The target was a DUF1934 domain-containing protein from Acetatifactor.

Target sequence: MAEKAMLTLEGRQRDESGEETVTRLRTQADYSIRNGCHYILYEEKLPDSEAVVKNLIKLKGSVLEMTKRGPVSSRMVFEAGQSHRTDYVTPYGILPLEVCTQELEVCAGEPDGRPAGPESNFQENRLEIRLSYRLASGEQFLSHCAITISLALLRGTS

Starting minibinder sequence: MENEELKKKIKKKAEKLVKEYKENGDDKKELKEIIKEVLPFLSGIMNSGYSFIEKVVKEYDMEPKDAIGFALDFFLEAKKLLK

The two are predicted to dock like this:
Amino acid sequence: MAEKAMLTLEGRQRDESGEETVTRLRTQADYSIRNGCHYILYEEKLPDSEAVVKNLIKLKGSVLEMTKRGPVSSRMVFEAGQSHRTDYVTPYGILPLEVCTQELEVCAGEPDGRPAGPESNFQENRLEIRLSYRLASGEQFLSHCAITISLALLRGTS
Amino acid sequence: MENEELKKKIKKKAEKLVKEYKENGDDKKELKEIIKEVLPFLSGIMNSGYSFIEKVVKEYDMEPKDAIGFALDFFLEAKKLLK
Repeated sequence: MAEKAMLTLEGRQRDESGEETVTRLRTQADYSIRNGCHYILYEEKLPDSEAVVKNLIKLKGSVLEMTKRGPVSSRMVFEAGQSHRTDYVTPYGILPLEVCTQELEVCAGEPDGRPAGPESNFQENRLEIRLSYRLASGEQFLSHCAITISLALLRGTS
Repeated sequence: MENEELKKKIKKKAEKLVKEYKENGDDKKELKEIIKEVLPFLSGIMNSGYSFIEKVVKEYDMEPKDAIGFALDFFLEAKKLLK
């Protein structure tokens, strides 16, 4: 059974110049768990457009997969210490990406802020995923990326 | 005709655009703002940064399918100027 949740996704990107770019998305999401796999489904509007991208985040064990479908599409896989390749497909072309995951951490919202393991129970109304990786294309370094995905259930209880 | 020949043409256009920003008195601040707009688009994680790409396609009569390669080359060349 899918539950409604508030999703906050914050991306931080830094290149060799040391400049940091912060991007933030806050939207409602559908959340469910099946066989130890977390499913987070949400939509994004493209800037200055009515077009919508449908996103699915799957988290099982220590592997996170983010799939985008719509005007842009991709399947990015994040697993600490591993590199994965994917094609980022857009109306403006295909960008081959190499993702080298550095860290992937899953925290359930404990009252004292103590992180919980990947098998944590979401019944405390919060899930936080932190991930960092290097991004490259055609062996050219693009950026260091850090993503925080925060999910809060809309049950009205604490 | 070859993929490599097309890539060279796109790179040359990106280098030309970066040079035009420099020659028209563009300061590092304006170039940094464009880079901040382009980088999220190249990340594949966040849906942002489309305005620069659409400007390039329209103003430079570029085929839409070639624009992401141009954005990558522009980003890489612009970073060299900001070091």

All structures, and all verdicts on whether a change helped binding, were computed rather than measured.

The first mutant, N47F with I68S, scored far below the starting design, and the model could not place it reliably. The binder's loop residue Asn47 had hydrogen-bonded to target Glu44, while Ile68 in helix 4 had rested against target Tyr88 and the stretch from Tyr92 to Leu95. Losing either a polar side chain or that hydrophobic bulk could have been responsible.

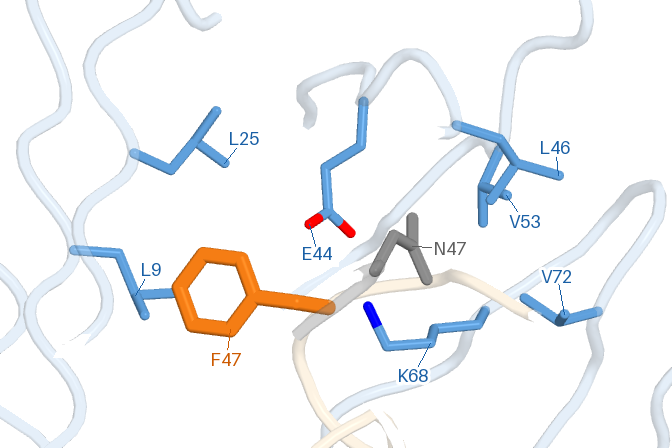
N47F overlaid on the earlier pose, with the old side chain gray, the new one orange, and target residues including Glu44 and Leu46 blue. These views use one predicted model apiece and draw its polar contacts as dashes; the text follows the consensus of the predictions, so the two can differ.

With S43D and P64A, predicted affinity decreased sharply and no dependable binding mode emerged. Ser43, in binder helix 2, had grazed target Gln13, Met76, Leu97 and Leu135, a mostly greasy setting that may not tolerate a charge. The second change removed the proline ring that binder helix 4 had laid against target Tyr92.

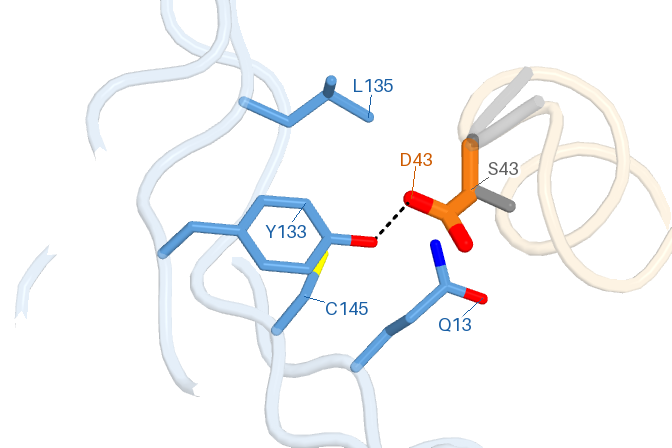
S43D beside target Gln13, Tyr133 and Leu135.

Pairing N47Y with L76H gave a mutant that came out behind in the prediction. Binder Tyr47 kept the backbone hydrogen bond to target Glu44 and touched Leu46, Pro47 and Val72, but lost asparagine's side-chain bond. In helix 4, His76 met target Gln140 as leucine had. The missing bond may have mattered, though contacts shifted elsewhere too.

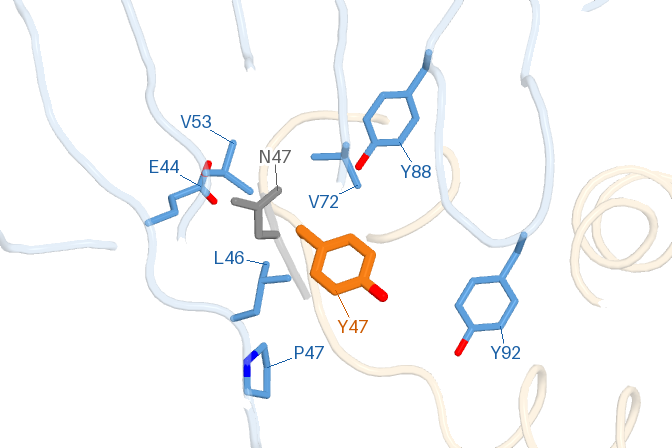
N47Y among target Glu44, Leu46, Pro47 and Val72.

G44V and K79Y together were predicted to destabilize the complex greatly, leaving its geometry uncertain. The binder's loop residue Gly44 had lain near target Lys68 and Tyr88, where a branched valine might not fit. Tyrosine at 79, in helix 4, could not reproduce lysine's salt bridge to target Glu16.

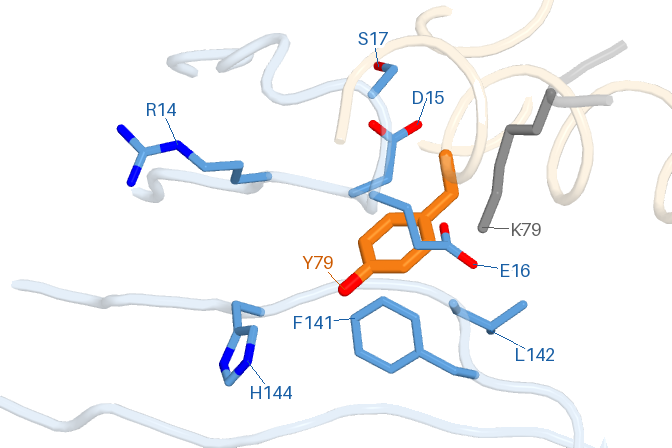
K79Y superimposed on the earlier pose, near target Asp15, Glu16 and Phe141.

A mutant carrying K36Y, L39F and L76S was much less likely to bind, by the model, which found no convincing fit. Binder Leu39 had nestled against target Gln13 and Ser143, and binder Leu76 against Gln140, while Lys36 only skimmed the target. The aromatic rings may have crowded helix 2, or serine may have been too small at 76.

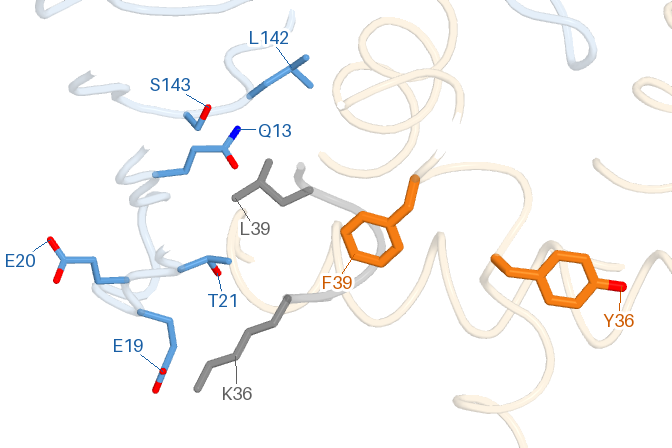
L39F and K36Y overlaid on the earlier pose, with target Gln13, Glu19 and Ser143.

N47K with L72A scored far below the starting design and could not be docked with confidence. Lysine might look like a good partner for target Glu44, but it is longer than asparagine and cannot accept a hydrogen bond through its side chain. Alanine also trimmed away the helix 4 leucine that had touched target Leu142.

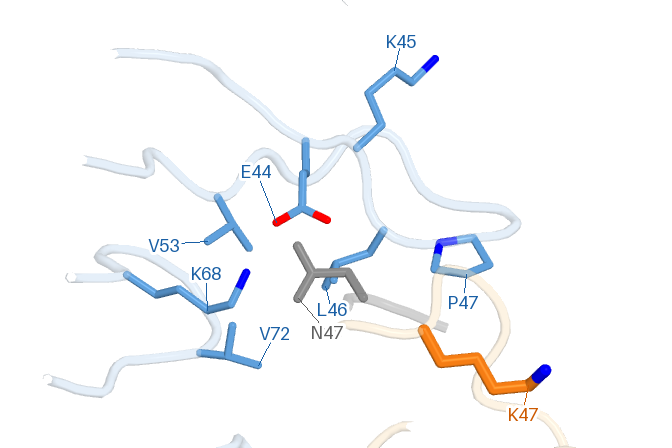
N47K placed on the earlier pose, near target Glu44, Leu46 and Lys68.

Next came I68M and L72Y, and predicted affinity increased. Binder Met68 kept the backbone hydrogen bond to target Tyr92 and the packing against Tyr88, Gly93 and Leu95, exchanging Ile94 for Thr90. Where binder Leu72 had rested on target Leu142 alone, tyrosine also reached Leu95, Ser137 and Gln140 and hydrogen-bonded to the Ser137 backbone. A broad ring with a polar tip plausibly suited this mixed surface, though either change could have contributed. This mutant became the running best.

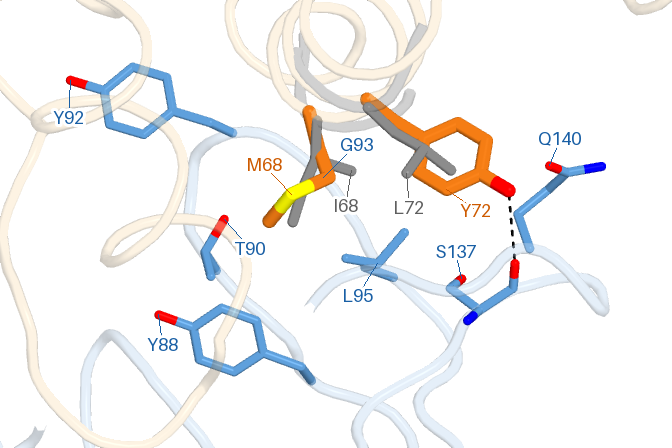
I68M and L72Y with target Tyr88, Tyr92, Leu95 and Ser137.

Adding I35V, P40A and D66N put the design ahead in the prediction. In helix 2, Ala40 gave up proline's packing against target Thr21, while neighboring Leu39 gained contact with target Leu142. Binder positions 35 and 66 stayed at the fringes of target Asp15 and Tyr92, respectively. Alanine may have favored a more regular helix, but the contacts offered little explanation. All three changes were carried forward.

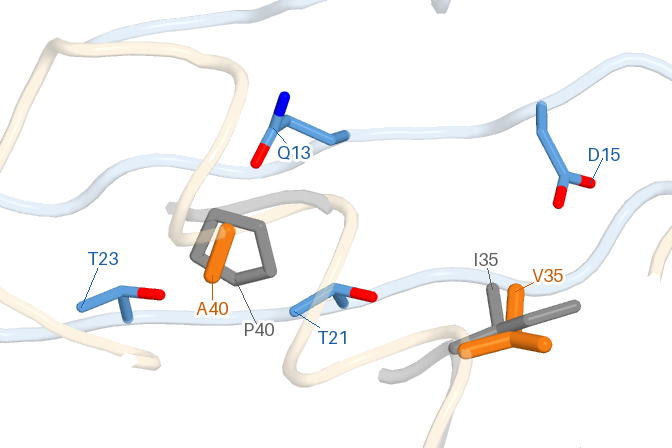
P40A and I35V near target Gln13, Asp15, Thr21 and Thr23.

N47S, combined with the reversion M68I, fell far behind the running best in the prediction. Binder Ser47 hydrogen-bonded to target Glu44 but lacked asparagine's packing against Glu44 and Leu46. Binder Ile68 held only target Leu95, without the backbone bond to Tyr92. Since isoleucine had made that bond in the starting design, its fit probably depended on the surrounding sequence.

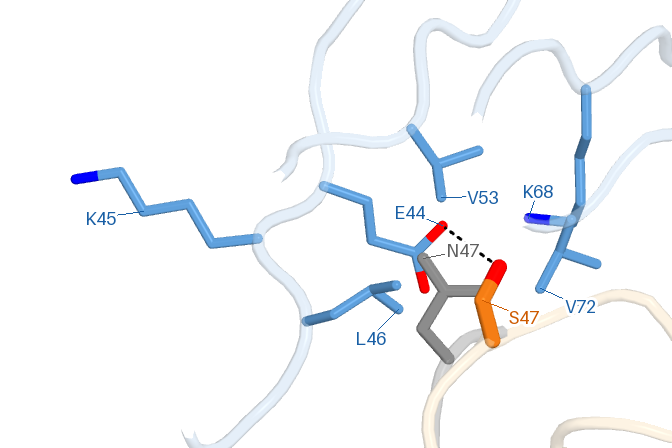
N47S beside target Glu44, Lys45 and Leu46.

Predicted affinity dropped steeply with A67V and K79T, and the binder's placement became unclear. Ala67 in helix 4 had bonded backbone to backbone with target Tyr92, a close approach that valine could obstruct. Threonine at 79 also removed the charge that had paired with target Glu16.

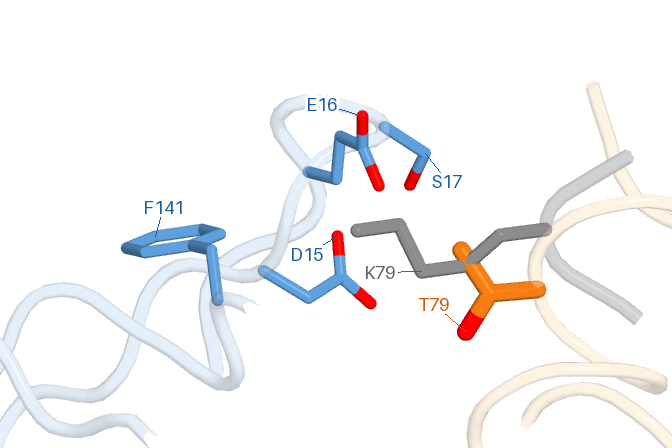
K79T with target Asp15, Glu16, Ser17 and Phe141.

The M46L and Y72K mutant scored far below the running best. In the binder's loop, Leu46 retained target Thr23 and Arg24 and gained Leu25, but lost Leu9 and Glu10. Binder Lys72 still hydrogen-bonded to target Ser137, yet no longer covered Gln140 or Leu142. Methionine's reach, tyrosine's breadth or both seem to have counted.

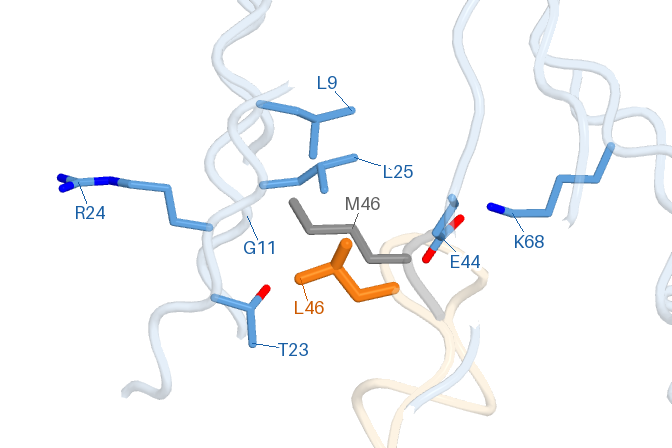
M46L among target Leu9, Thr23, Arg24 and Leu25.

F41Y and F75V made the design less likely to bind, by the model. In helix 2, Tyr41 formed a hydrogen bond to target Thr90, replacing phenylalanine's backbone bond to Tyr88 and its packing against Tyr92. In helix 4, the shorter Val75 lost touch with target Leu142. New polar contacts elsewhere apparently did not compensate.

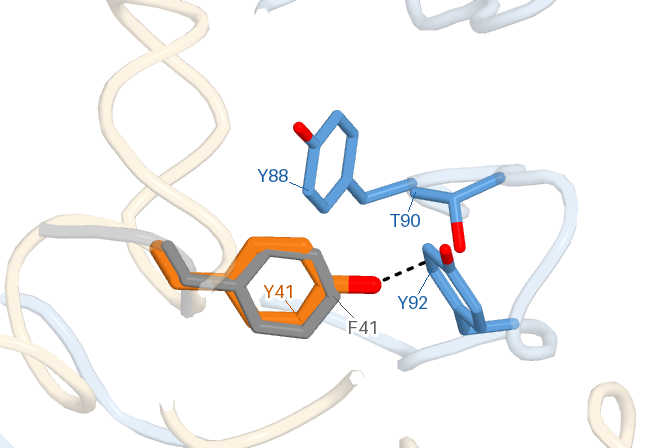
F41Y next to target Tyr88, Thr90 and Tyr92.

A67W, M68Q and Y72N were predicted to destabilize the complex severely, and no trustworthy structure resulted. All three lay in binder helix 4. Tryptophan may have been too large beside target Tyr92, while the two amides put polar groups where methionine and tyrosine had covered target Leu95.

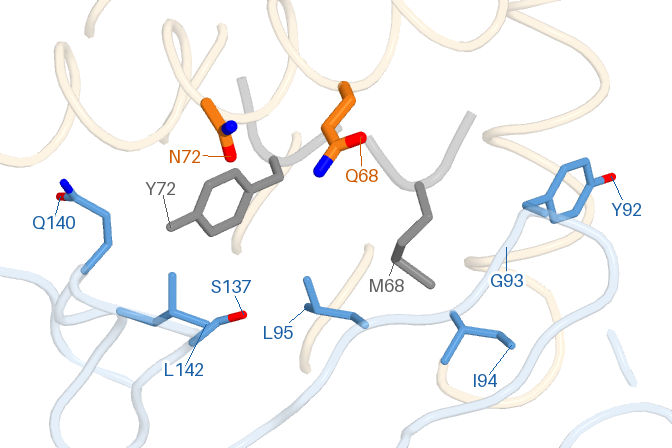
M68Q and Y72N overlaid on the earlier pose, with target Tyr92, Leu95 and Ser137.

With K19E and G69Y, the mutant scored above the running best. Neither binder position, in helices 1 and 4 respectively, made a lasting target contact before or after. Elsewhere, binder Ser43 gained a hydrogen bond to target Gln13, and binder Met46 reached target Leu25. The benefit was presumably indirect, perhaps through the binder's own fold. Both changes were kept.

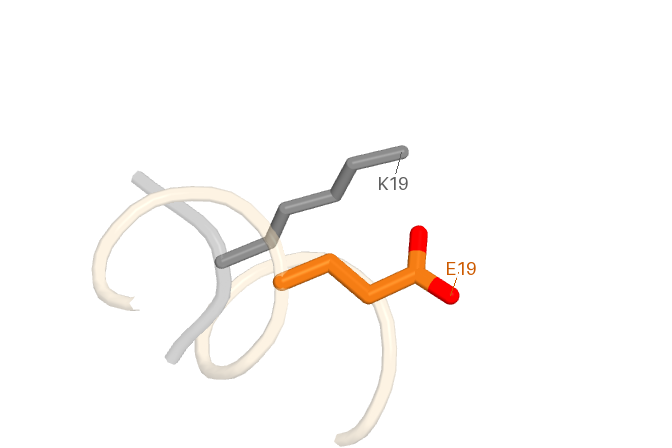
K19E, with no target residue near enough to be drawn.

S43H with K83R came out far behind in the prediction, with no well-defined complex. Histidine may have been too bulky for the site where binder Ser43 bonded to target Gln13. The binder's terminal Lys83 had only brushed target Glu16 and Ser17, making its conservative replacement the less likely cause.

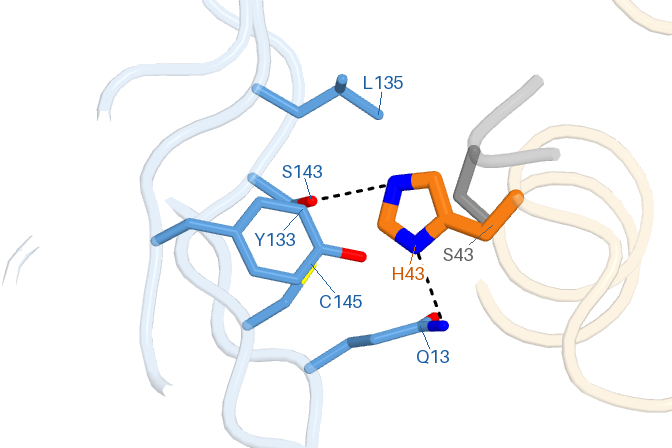
S43H surrounded by target Gln13, Tyr133, Leu135 and Ser143.

By the model, P64K and M68D left the design far less likely to bind, and its orientation was unresolved. Both changes introduced charge where nonpolar binder residues had fitted, Pro64 against target Tyr92 and Met68 against target Tyr88 and Leu95. Shielding a charge from water without a partner is costly, which could explain the result.

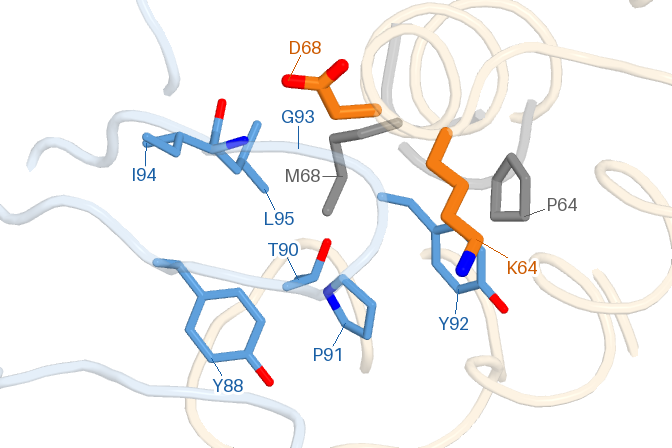
M68D and P64K near target Tyr88, Tyr92 and Leu95.

F41Y returned alongside Y72F, and predicted affinity decreased greatly, with no reliable arrangement of the two chains. Phenylalanine at binder position 72 lacked the hydroxyl for bonding to target Ser137, while position 41 gained one near target Tyr92. As F41Y had already appeared in a losing mutant, the blame could not be pinned on Y72F.

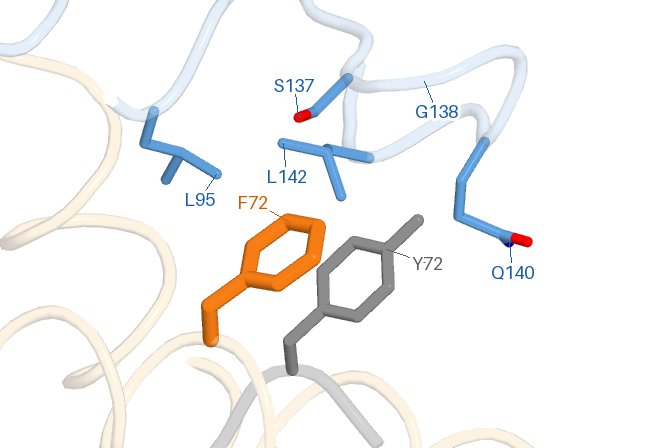
Y72F beside target Leu95, Ser137 and Gln140.

The combination of V57R and Y72V scored far below the running best. Arg57 in binder helix 3 still leaned on target Tyr92, as valine had. Binder Val72, however, scarcely reached target Leu95 and lost Ser137 and Gln140, and binder Met68 slipped off target Tyr88. The contacts pointed toward the shortened side chain at 72, without clearing arginine.

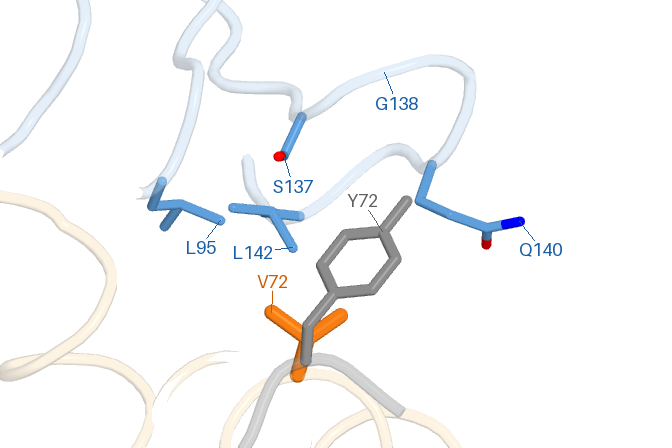
Y72V with target Leu95, Ser137, Gln140 and Leu142.

The best design overall carried K19E, I35V, P40A, D66N, I68M, G69Y and L72Y. It came out far ahead of the start in the prediction, with a confidently modelled interface.

Final sequence: MENEELKKKIKKKAEKLVEEYKENGDDKKELKEIVKEVLAFLSGIMNSGYSFIEKVVKEYDMEPKNAMYFAYDFFLEAKKLLK

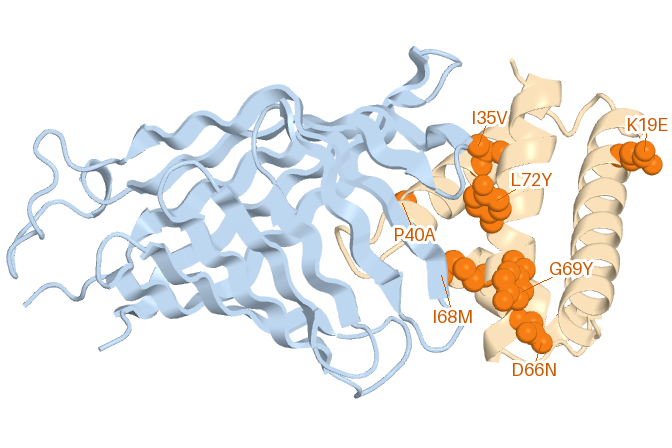
The final complex, with the target pale blue, the binder pale orange, and side chains that differ from the start as orange spheres.

The predictions favored a binder that surrounded target Tyr92 with Phe41, Tyr50, Ile53, Glu54, Val57 and Pro64, and bonded to its backbone through a small Ala67 and a hydrophobic Met68. They preferred tyrosine at binder position 72, offering a ring to target Leu95 and a hydroxyl to the Ser137 backbone. Farther along that helix, the favored design set bulky Phe75 against target Leu142, Leu76 against target Gln140 and positive Lys79 opposite target Glu16. It also kept Leu39 and a small, neutral Ser43 by target Gln13, a long Met46 across target Leu9 and Leu25, and Asn47 against target Glu44 and Leu46.

Mutants fared poorly in the predictions when they put polar or charged side chains at binder position 68, replaced Tyr72 or Asn47, enlarged positions 43, 44 or 67, added a hydroxyl at 41, or removed the charge at 79. Because every mutant combined changes, these preferences remain inferences about individual positions.